Redesigning a nanobody against a Pseudomonas DUF7693 protein

The site on this DUF7693 domain-containing protein from Pseudomonas poses a problem of mixed chemistry. Its strands carry leucines alongside glutamates, arginines and histidines, so a binder has to cover greasy surface without stranding polar groups away from water. Every structure here is a model, and every verdict on binding comes from computation, not experiment.

Target sequence: MTALLTARDVCQRLREAALGVLMFNRSETPADTGLVAVDIEGWRLLLDVEGGRLHHCEQCRCPDGREWHFNSRYGTDPVNLLSTWELAQIENLLKH

Starting nanobody: EVQLVESGGGLVQAGGSLRLSCVASGIGANLYSMAWYRQPPGNERDWVATISTGGTKYADSVKGRFTVSRDNAKNTLYLQMNSLEPEDTATYYCWDILNQIWGQGTLVTVSS

Predicted structure:
């Protein structure tokens, strides 16, 4: 029985990376896709980055197998739950 | 973990068509964000196409000739390749973007 991740779970993981509590690693993903794969201490996230700005979170999978994915344009996006400061920190991490 | 297996490659005449398949399996396998890449002999892997919740995108060199699709019931990603040219000769790979997993590849050879 696999429990699902919530948008708030994903937001919390991003928040901890923004605070510097957890290591944020950007994969050497080919840039052609517009999707940037990141690892936050074993949690894999796929982020939609457009024009240097973080647009939304496409997918997330944690090490225990729980998953989250963007359902629709009307679904809750973990990125929208971040404060302005937290968002800026993530966008800065994505530039490196 | 996730495994990807490509098939459908082979020898085809210029102007011909092929459909490649990529079957995803294993815990966490899904087709939400997938890409096709190709590696011409002696060259680096080149991006071909991406499928995600925002739709599909194609490299300029294949736009209008190649189509990506998926069948979630079969957990299979497809690449329909039409109007093939010798420059399309390559090993074709599917790529699970989230999990950073490559398939083993399937060779497509287009003869003139």
């Amino acid at each position: 029985m696999t429990a699902l991740l919530t948008a708030r779970d994903v937001c919390q993981r991003l928040r901890e990376a923004a605070l510097g509590v957890l290591m944020f690693n950007r994969s050497e993903t080919p840039a052609d896709t517009g999707l940037v794969a990141v690892d936050i201490e074993g949690w894999r996230l796929l982020l939609d980055v457009e024009g240097g700005r973080l647009h939304h979170c496409e997918q997330c999978r944690c090490p225990d197998g729980r998953e989250w994915h963007f359902n629709s344009r009307y679904g809750t996006d973990p990125v929208n739950l971040l404060s302005t400061w937290e968002l800026a920190q993530i966008e800065n991490l994505l530039k490196h | 973990e996730v495994q990807l297996v490509e098939s459908g490659g082979g020898l085809v005449q210029a102007g011909g068509s092929l459909r490649l398949s990529c079957v995803a399996s294993g815990i966490g396998a899904n087709l939400y964000s997938m890409a096709w890449y190709r590696q011409p002999p002696g060259n680096e892997r080149d991006w071909v196409a991406t499928i995600s919740t925002g739709g599909t995108k194609y490299a300029d060199s294949v736009k209008g000739r190649f189509t990506v699709s998926r069948d979630n019931a079969k957990n299979t990603l497809y690449l329909q390749m039409n109007s093939l040219e010798p420059e399309d000769t390559a090993t074709y790979y599917c790529w699970d973007i989230l999990n950073q997993i490559w398939g083993q590849g399937t060779l497509v050879t287009v003869s003139s």

Numbering runs sequentially along each chain and follows no antibody scheme. At the start, the binder's CDR1 and CDR2 hydrogen-bond around target E58 and Q59, CDR3 lies against target L35 and L46, and the framework meets the loop around target P30. Each design is built on, and compared with, the best design so far.

1. Y32K+N99D. Binder Y32, in CDR1, rests against target Q59 and H69, while N99, in CDR3, only grazes target R44 and R61. Predicted binding is essentially unchanged, and the starting design stays. D99 forms a salt bridge with R61, but K32 keeps only the H69 contact. Gain and loss may cancel, or an exposed ion pair may simply be worth little.

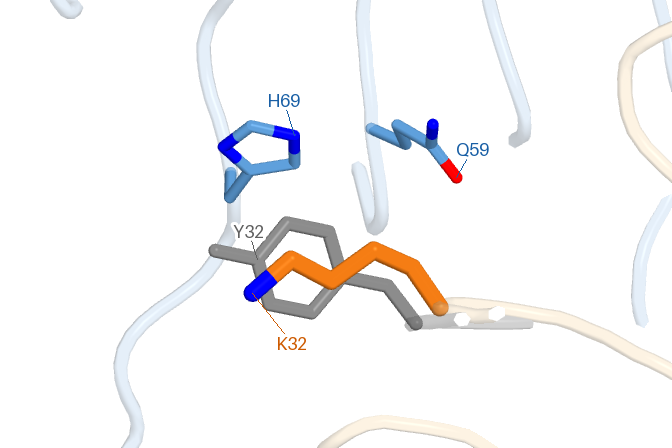
Y32K beside target Q59 and H69, with the old side chain gray, the new one orange and target residues blue. Only one of the repeated predictions is pictured each time, with dashes for its possible hydrogen bonds; the discussion ignores those that don't recur across predictions.

2. I27W+Q100S. Binder I27, in CDR1, brushes target R61, and Q100, in CDR3, lies against target A37. Again predicted binding is about the same, so neither replacement is kept. W27 reaches target R61 and G65, and S100 trades A37 for a hydrogen bond to target R44. New contacts evidently need not add up to a gain.

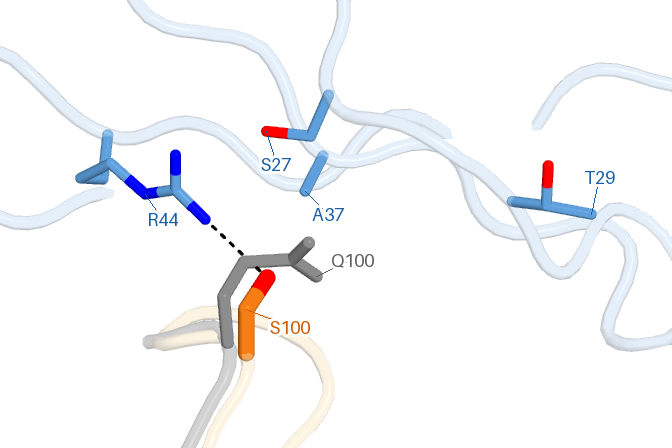
Q100S with target S27, T29, A37 and R44.

3. Y32F+S33I. In CDR1, binder Y32 touches target Q59 and H69, and S33 hydrogen-bonds to target E58 and Q59. Predicted binding is greatly reduced, and the pair is dropped. The complex cannot be modelled with confidence, so there are no new contacts to interpret. Both replacements remove a hydroxyl; serine's is the likelier loss, since it had two partners.

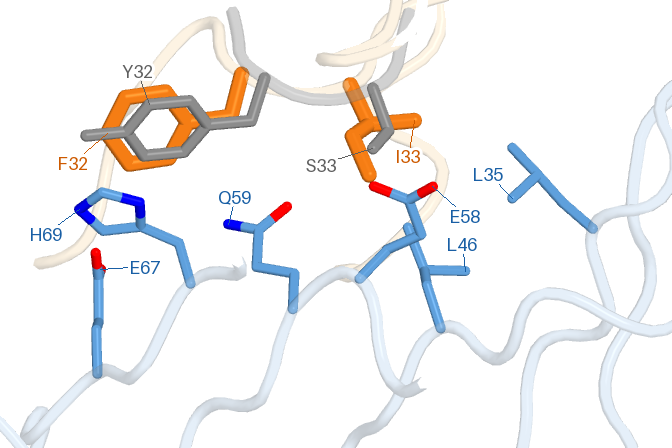
S33I and Y32F with target L35, L46, E58, Q59, E67 and H69.

4. T53L+L98F. Binder T53, in CDR2, hydrogen-bonds to target E58 through both backbone and side chain; L98, in CDR3, sits against target R44, L45, L46 and Q59. Predicted binding is improved, making this the best design so far. L53 keeps the backbone bond and adds target H69 and F70. F98 extends to target C60 and R61 and gains a backbone hydrogen bond to R44. Broader nonpolar coverage plausibly outweighs the hydrogen bonds lost at binder positions 53 and 30.

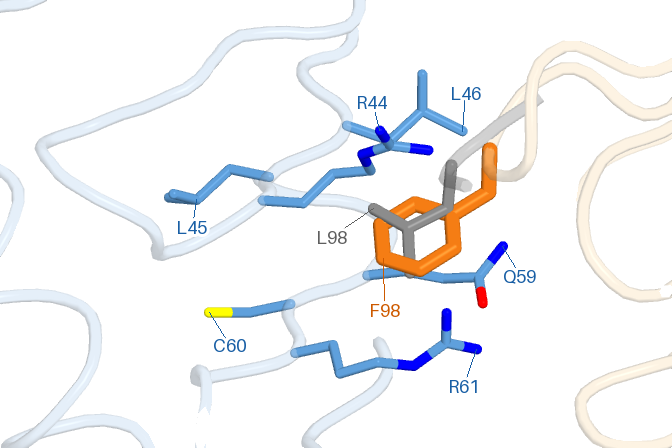
L98F with target R44, L45, L46, Q59, C60 and R61.

5. G54V+I97D. Binder G54, in CDR2, hardly reaches target H56 and E58, and I97, in CDR3, lies on target L35 and L46. The pair improves predicted binding and is carried forward. V54 now meets target H56 and F70, while binder G28 and N30 pick up hydrogen bonds to target R61 and Q59. D97 still touches both leucines, an odd setting for a carboxylate. Valine's added surface is the easier explanation, though the replacements are not separated.

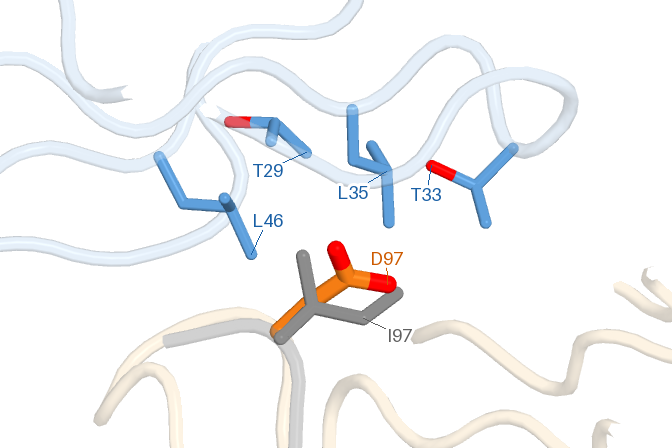
I97D with target T29, T33, L35 and L46.

6. T50S+D97Y. Binder T50, in CDR2, skims target T33, and D97 sits against target L35 and L46. Predicted binding improves, and this becomes the best design so far. S50 has no consistent partner, and Y97 touches the same two leucines. The contacts alone do not explain the gain, but an aromatic ring should be cheaper to bury there than a charge.

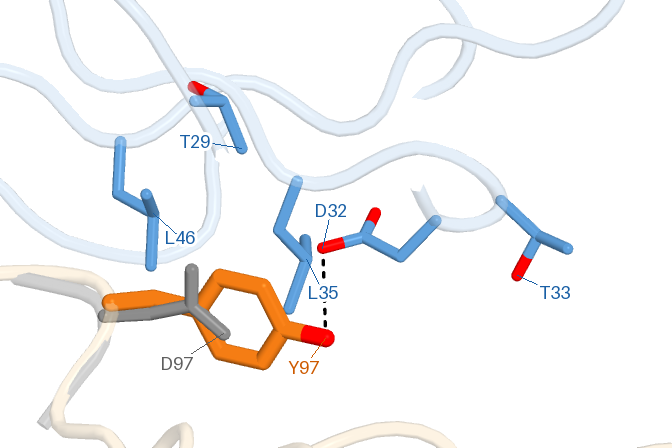
D97Y with target T29, D32, T33, L35 and L46.

7. Y32N+F98I. Binder Y32 leans on target Q59 and H69, and F98 spans target R44 to L46 and Q59 to R61. Predicted binding is sharply reduced, so design 6 stands. N32 makes only glancing contacts, and I98 loses target L45, L46 and C60. The hydrogen bonds from binder S33 and L53 to target E58 also go. Removing two rings probably loosens the fit beyond the replaced positions.

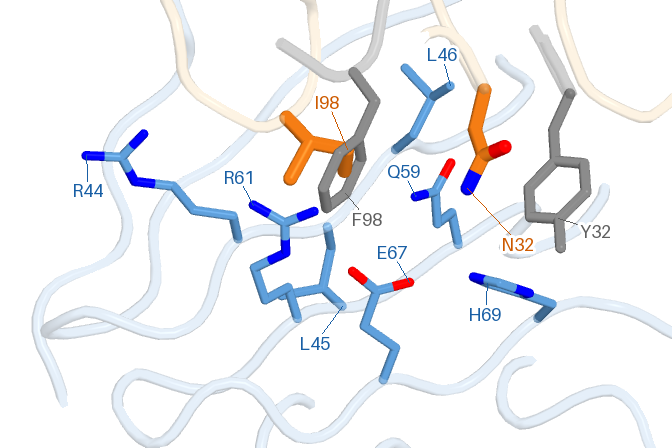
F98I and Y32N with target R44, L45, L46, Q59, R61, E67 and H69.

8. S33D+F98Y. Binder S33 bonds to target E58 and Q59, and F98 covers the patch around target L45 and L46. The result is a large reduction in predicted binding, and neither replacement is kept. D33 retains the Q59 bond but puts a negative charge beside E58. Y98 adds a hydrogen bond to the backbone of target R44 while losing target L45, C60 and R61. Both repulsion and a displaced ring could contribute.

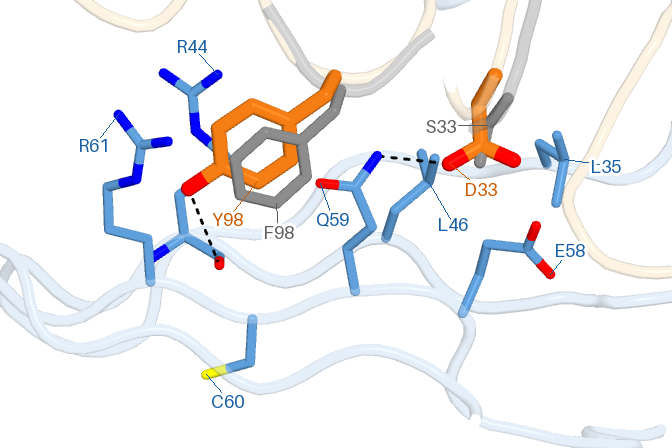
F98Y and S33D with target L35, R44, L46, E58, Q59, C60 and R61.

9. S50T+Q100L. Binder S50 has no regular target contact, and Q100 now lies against target S27 and A37. Predicted binding is improved, and this takes over as the best design so far. The restored T50 brushes target T33 and L35, L100 rests on A37, and binder S33 settles against target E58. Leucine may suit alanine's methyl group better than an amide does, although threonine could share the credit.

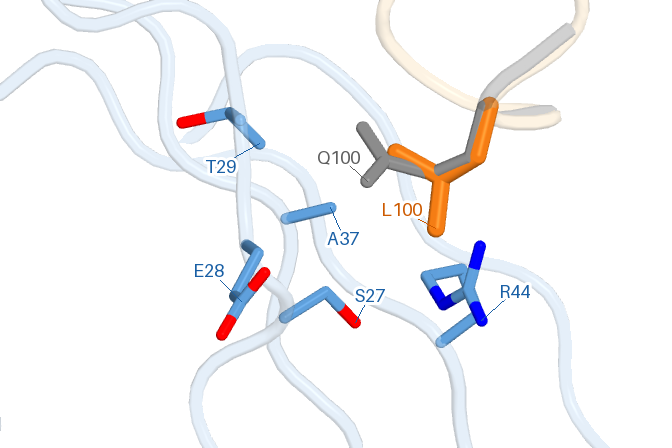
Q100L with target S27, E28, T29, A37 and R44.

10. S33N+Y97N. Binder S33 hydrogen-bonds to target E58 and Q59, and Y97 covers target L35 and L46. Predicted binding is much reduced, leaving design 9 in place. N33 keeps the Q59 bond but not the one to E58, and N97 no longer reaches L35. The amide is probably too long for the serine's position, and too small and polar to stand in for the ring.

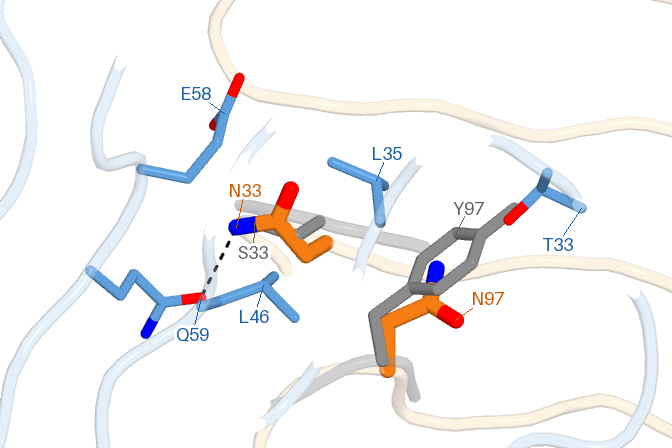
S33N and Y97N with target T33, L35, L46, E58 and Q59.

11. S52M+L100M. Binder S52, in CDR2, lightly touches target L35 and E58, while L100 contacts target A37. These replacements greatly reduce predicted binding and are discarded. M52 presses against L35 and E58, and M100 touches target S27 as well as A37, but binder N30 loses its bond to target Q59. Contacts explain so large a drop poorly; M52 may crowd binder S33, which no longer nestles against E58.

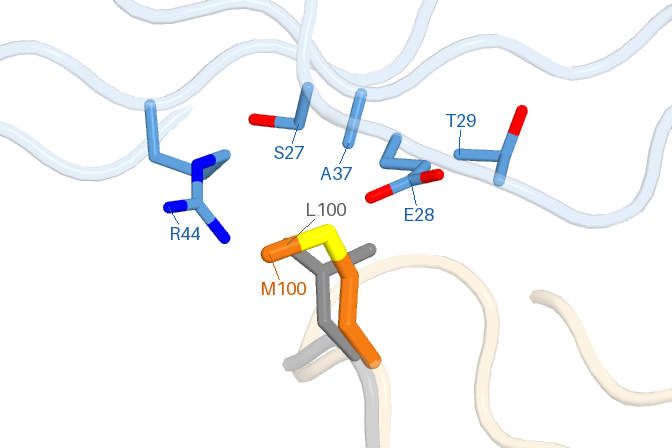
L100M with target S27, E28, T29, A37 and R44.

12. L53N+Y97I. Binder L53 lies across target E58, H69 and F70, and Y97 sits on target L35 and L46. Predicted binding falls steeply, so design 9 remains. N53 adds hydrogen bonds to target E58, F70 and S72 but leaves H69. I97 keeps both leucines, while binder S33 loses its bond to target Q59. The new bonds may do little more than replace bonds to water.

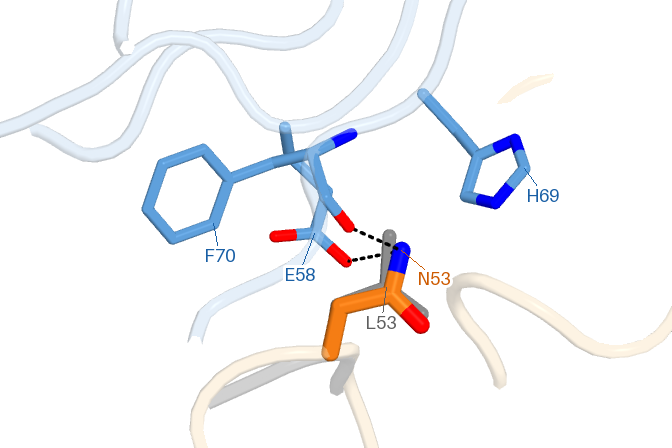
L53N with target E58, H69 and F70.

13. T50D+L100R. Binder T50 just reaches target T33 and L35, and L100 rests on target A37. Predicted binding is reduced, and the pair is set aside. D50 still grazes T33, and R100 lies along target S27 and A37. Neither forms a salt bridge with the target, so both charges may lose some hydration without compensation.

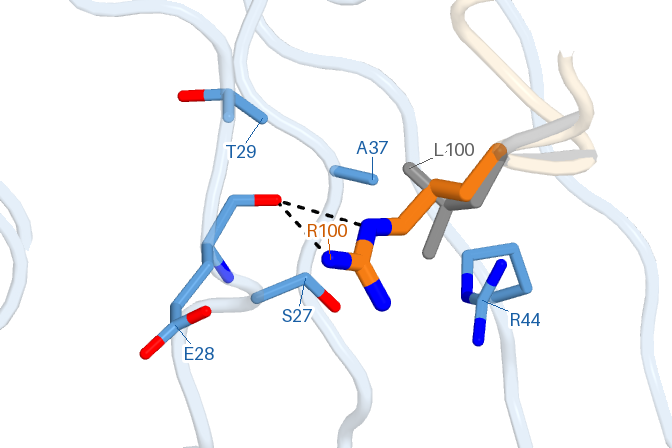
L100R with target S27, E28, T29, A37 and R44.

14. Y32S+S33A. Binder Y32 contacts target Q59 and H69, next to S33 with its bonds to target E58 and Q59. Predicted binding is greatly reduced, and both original residues stay. A33 cannot make those side-chain bonds, S32 bonds to target R61, and the backbone of binder L53 switches from E58 to Q59. The binder seems to slip along the strand, suggesting that this pair helps set its position.

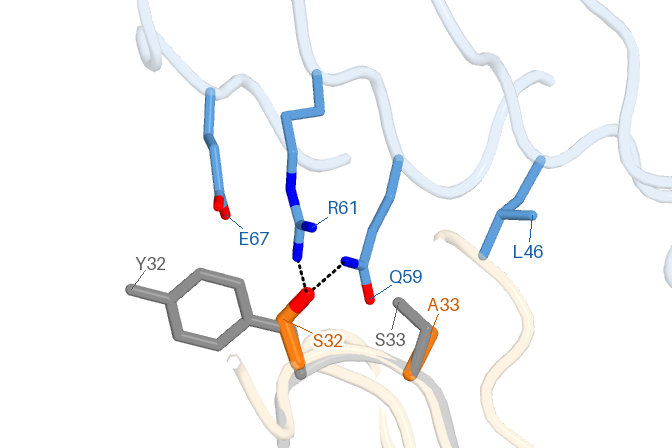
Y32S and S33A with target L46, Q59, R61 and E67, the old binder laid onto the new pose.

15. L53Y+Y97V. Binder L53 touches target H69 and F70 and makes a backbone bond to target E58; Y97 covers target L35 and L46. A large reduction in predicted binding follows, and design 9 is retained. Y53 hydrogen-bonds to H69, but both it and binder S33 lose their hold on E58. V97 still touches the leucines, presumably covering less of them.

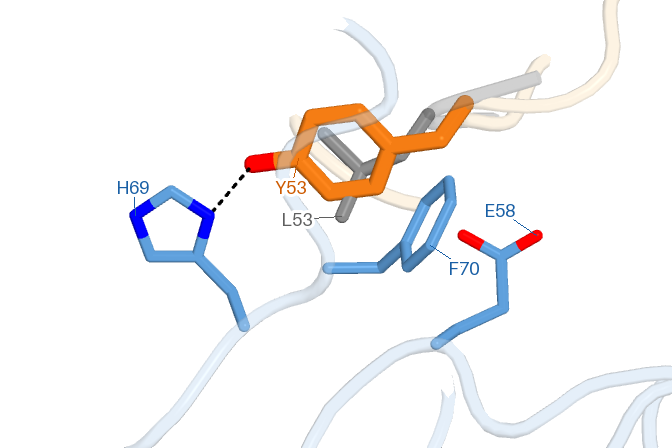
L53Y with target E58, H69 and F70.

16. L53Y+Y97N. Once more, binder L53 starts against target E58, H69 and F70, and Y97 against target L35 and L46. Predicted binding is reduced, though less than in design 15, and the pair is not kept. Here Y53 preserves the backbone bond to E58 but loses H69, while N97 touches both leucines and hydrogen-bonds to target T33. Only position 97 distinguishes the two designs, so hydrophobicity alone is apparently not what counts there.

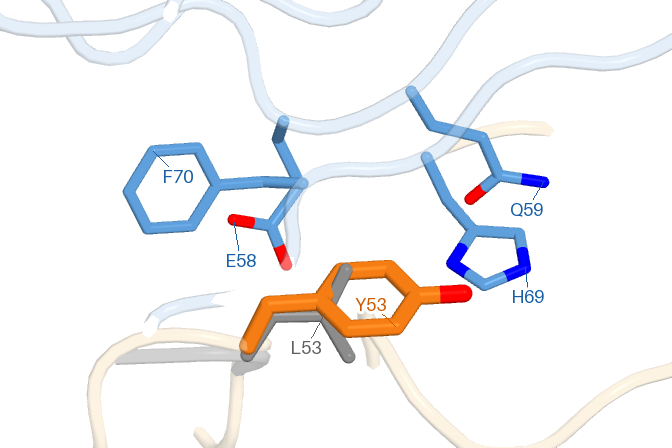
L53Y with target E58, Q59, H69 and F70.

17. S52G+L53T. Binder S52 brushes target L35 and E58, and L53 spans target E58, H69 and F70. This pair reduces predicted binding and is dropped. G52 only skims E58. T53 gains hydrogen bonds to target E58 and S72 but, like N53, gives up H69. Extra polar bonds again seem a poor exchange for leucine's surface, though glycine may also loosen the loop.

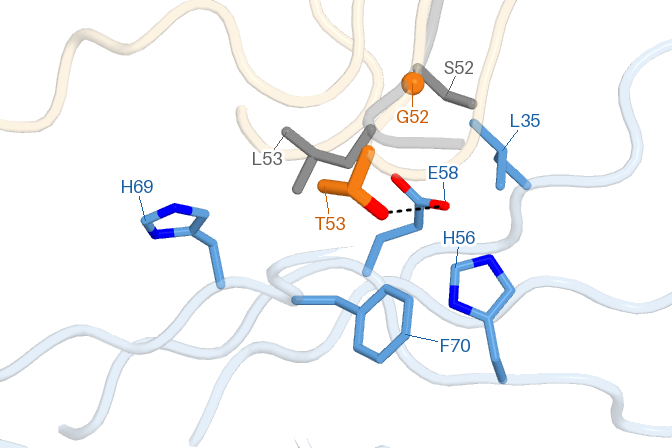
L53T and S52G with target L35, H56, E58, H69 and F70.

Design 9 is the best overall. It differs from the start by T53L+G54V+I97Y+L98F+Q100L, its modelled interface is confident, and its predicted binding is greatly improved.

Final nanobody: EVQLVESGGGLVQAGGSLRLSCVASGIGANLYSMAWYRQPPGNERDWVATISLVGTKYADSVKGRFTVSRDNAKNTLYLQMNSLEPEDTATYYCWDYFNLIWGQGTLVTVSS

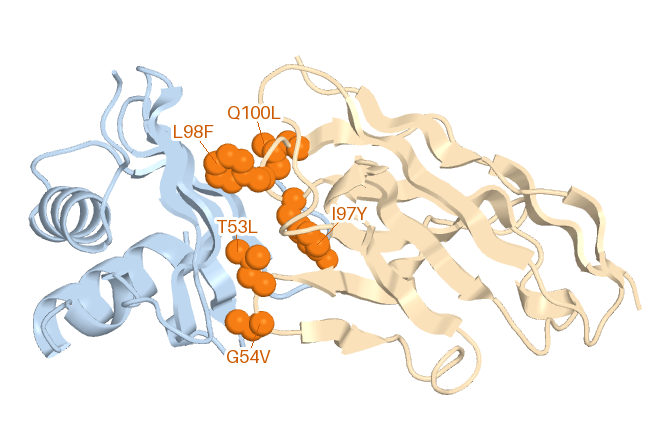
The final complex, with the target pale blue, the binder pale orange and side chains that differ from the start as orange spheres.

Because replacements came in pairs, preferences at single positions remain inferences. The predictions favor a small polar anchor surrounded by nonpolar contacts. The anchor is binder S33, hydrogen-bonded to target E58 and Q59 and supported by the backbone bond from binder position 53 to E58. Beside it, binder Y32 covers target Q59 and H69, although lysine is tolerated there together with D99.

In CDR2, the predictions favor aliphatic side chains, L53 against target H69 and F70 and V54 against target H56 and F70, with a small residue at binder position 52. In CDR3 they favor rings, Y97 over target L35 and L46 and F98 between target R44 and R61, followed by L100 on target A37. The unchanged framework residues Y37, W47, W95 and W102 meet the loop from target P30 to T33.

The predictions argue against replacing binder S33, especially with an acid beside target E58, against unpaired charges at binder positions 50 and 100, and against trading the close fit of binder L53 or F98 for extra hydrogen bonds.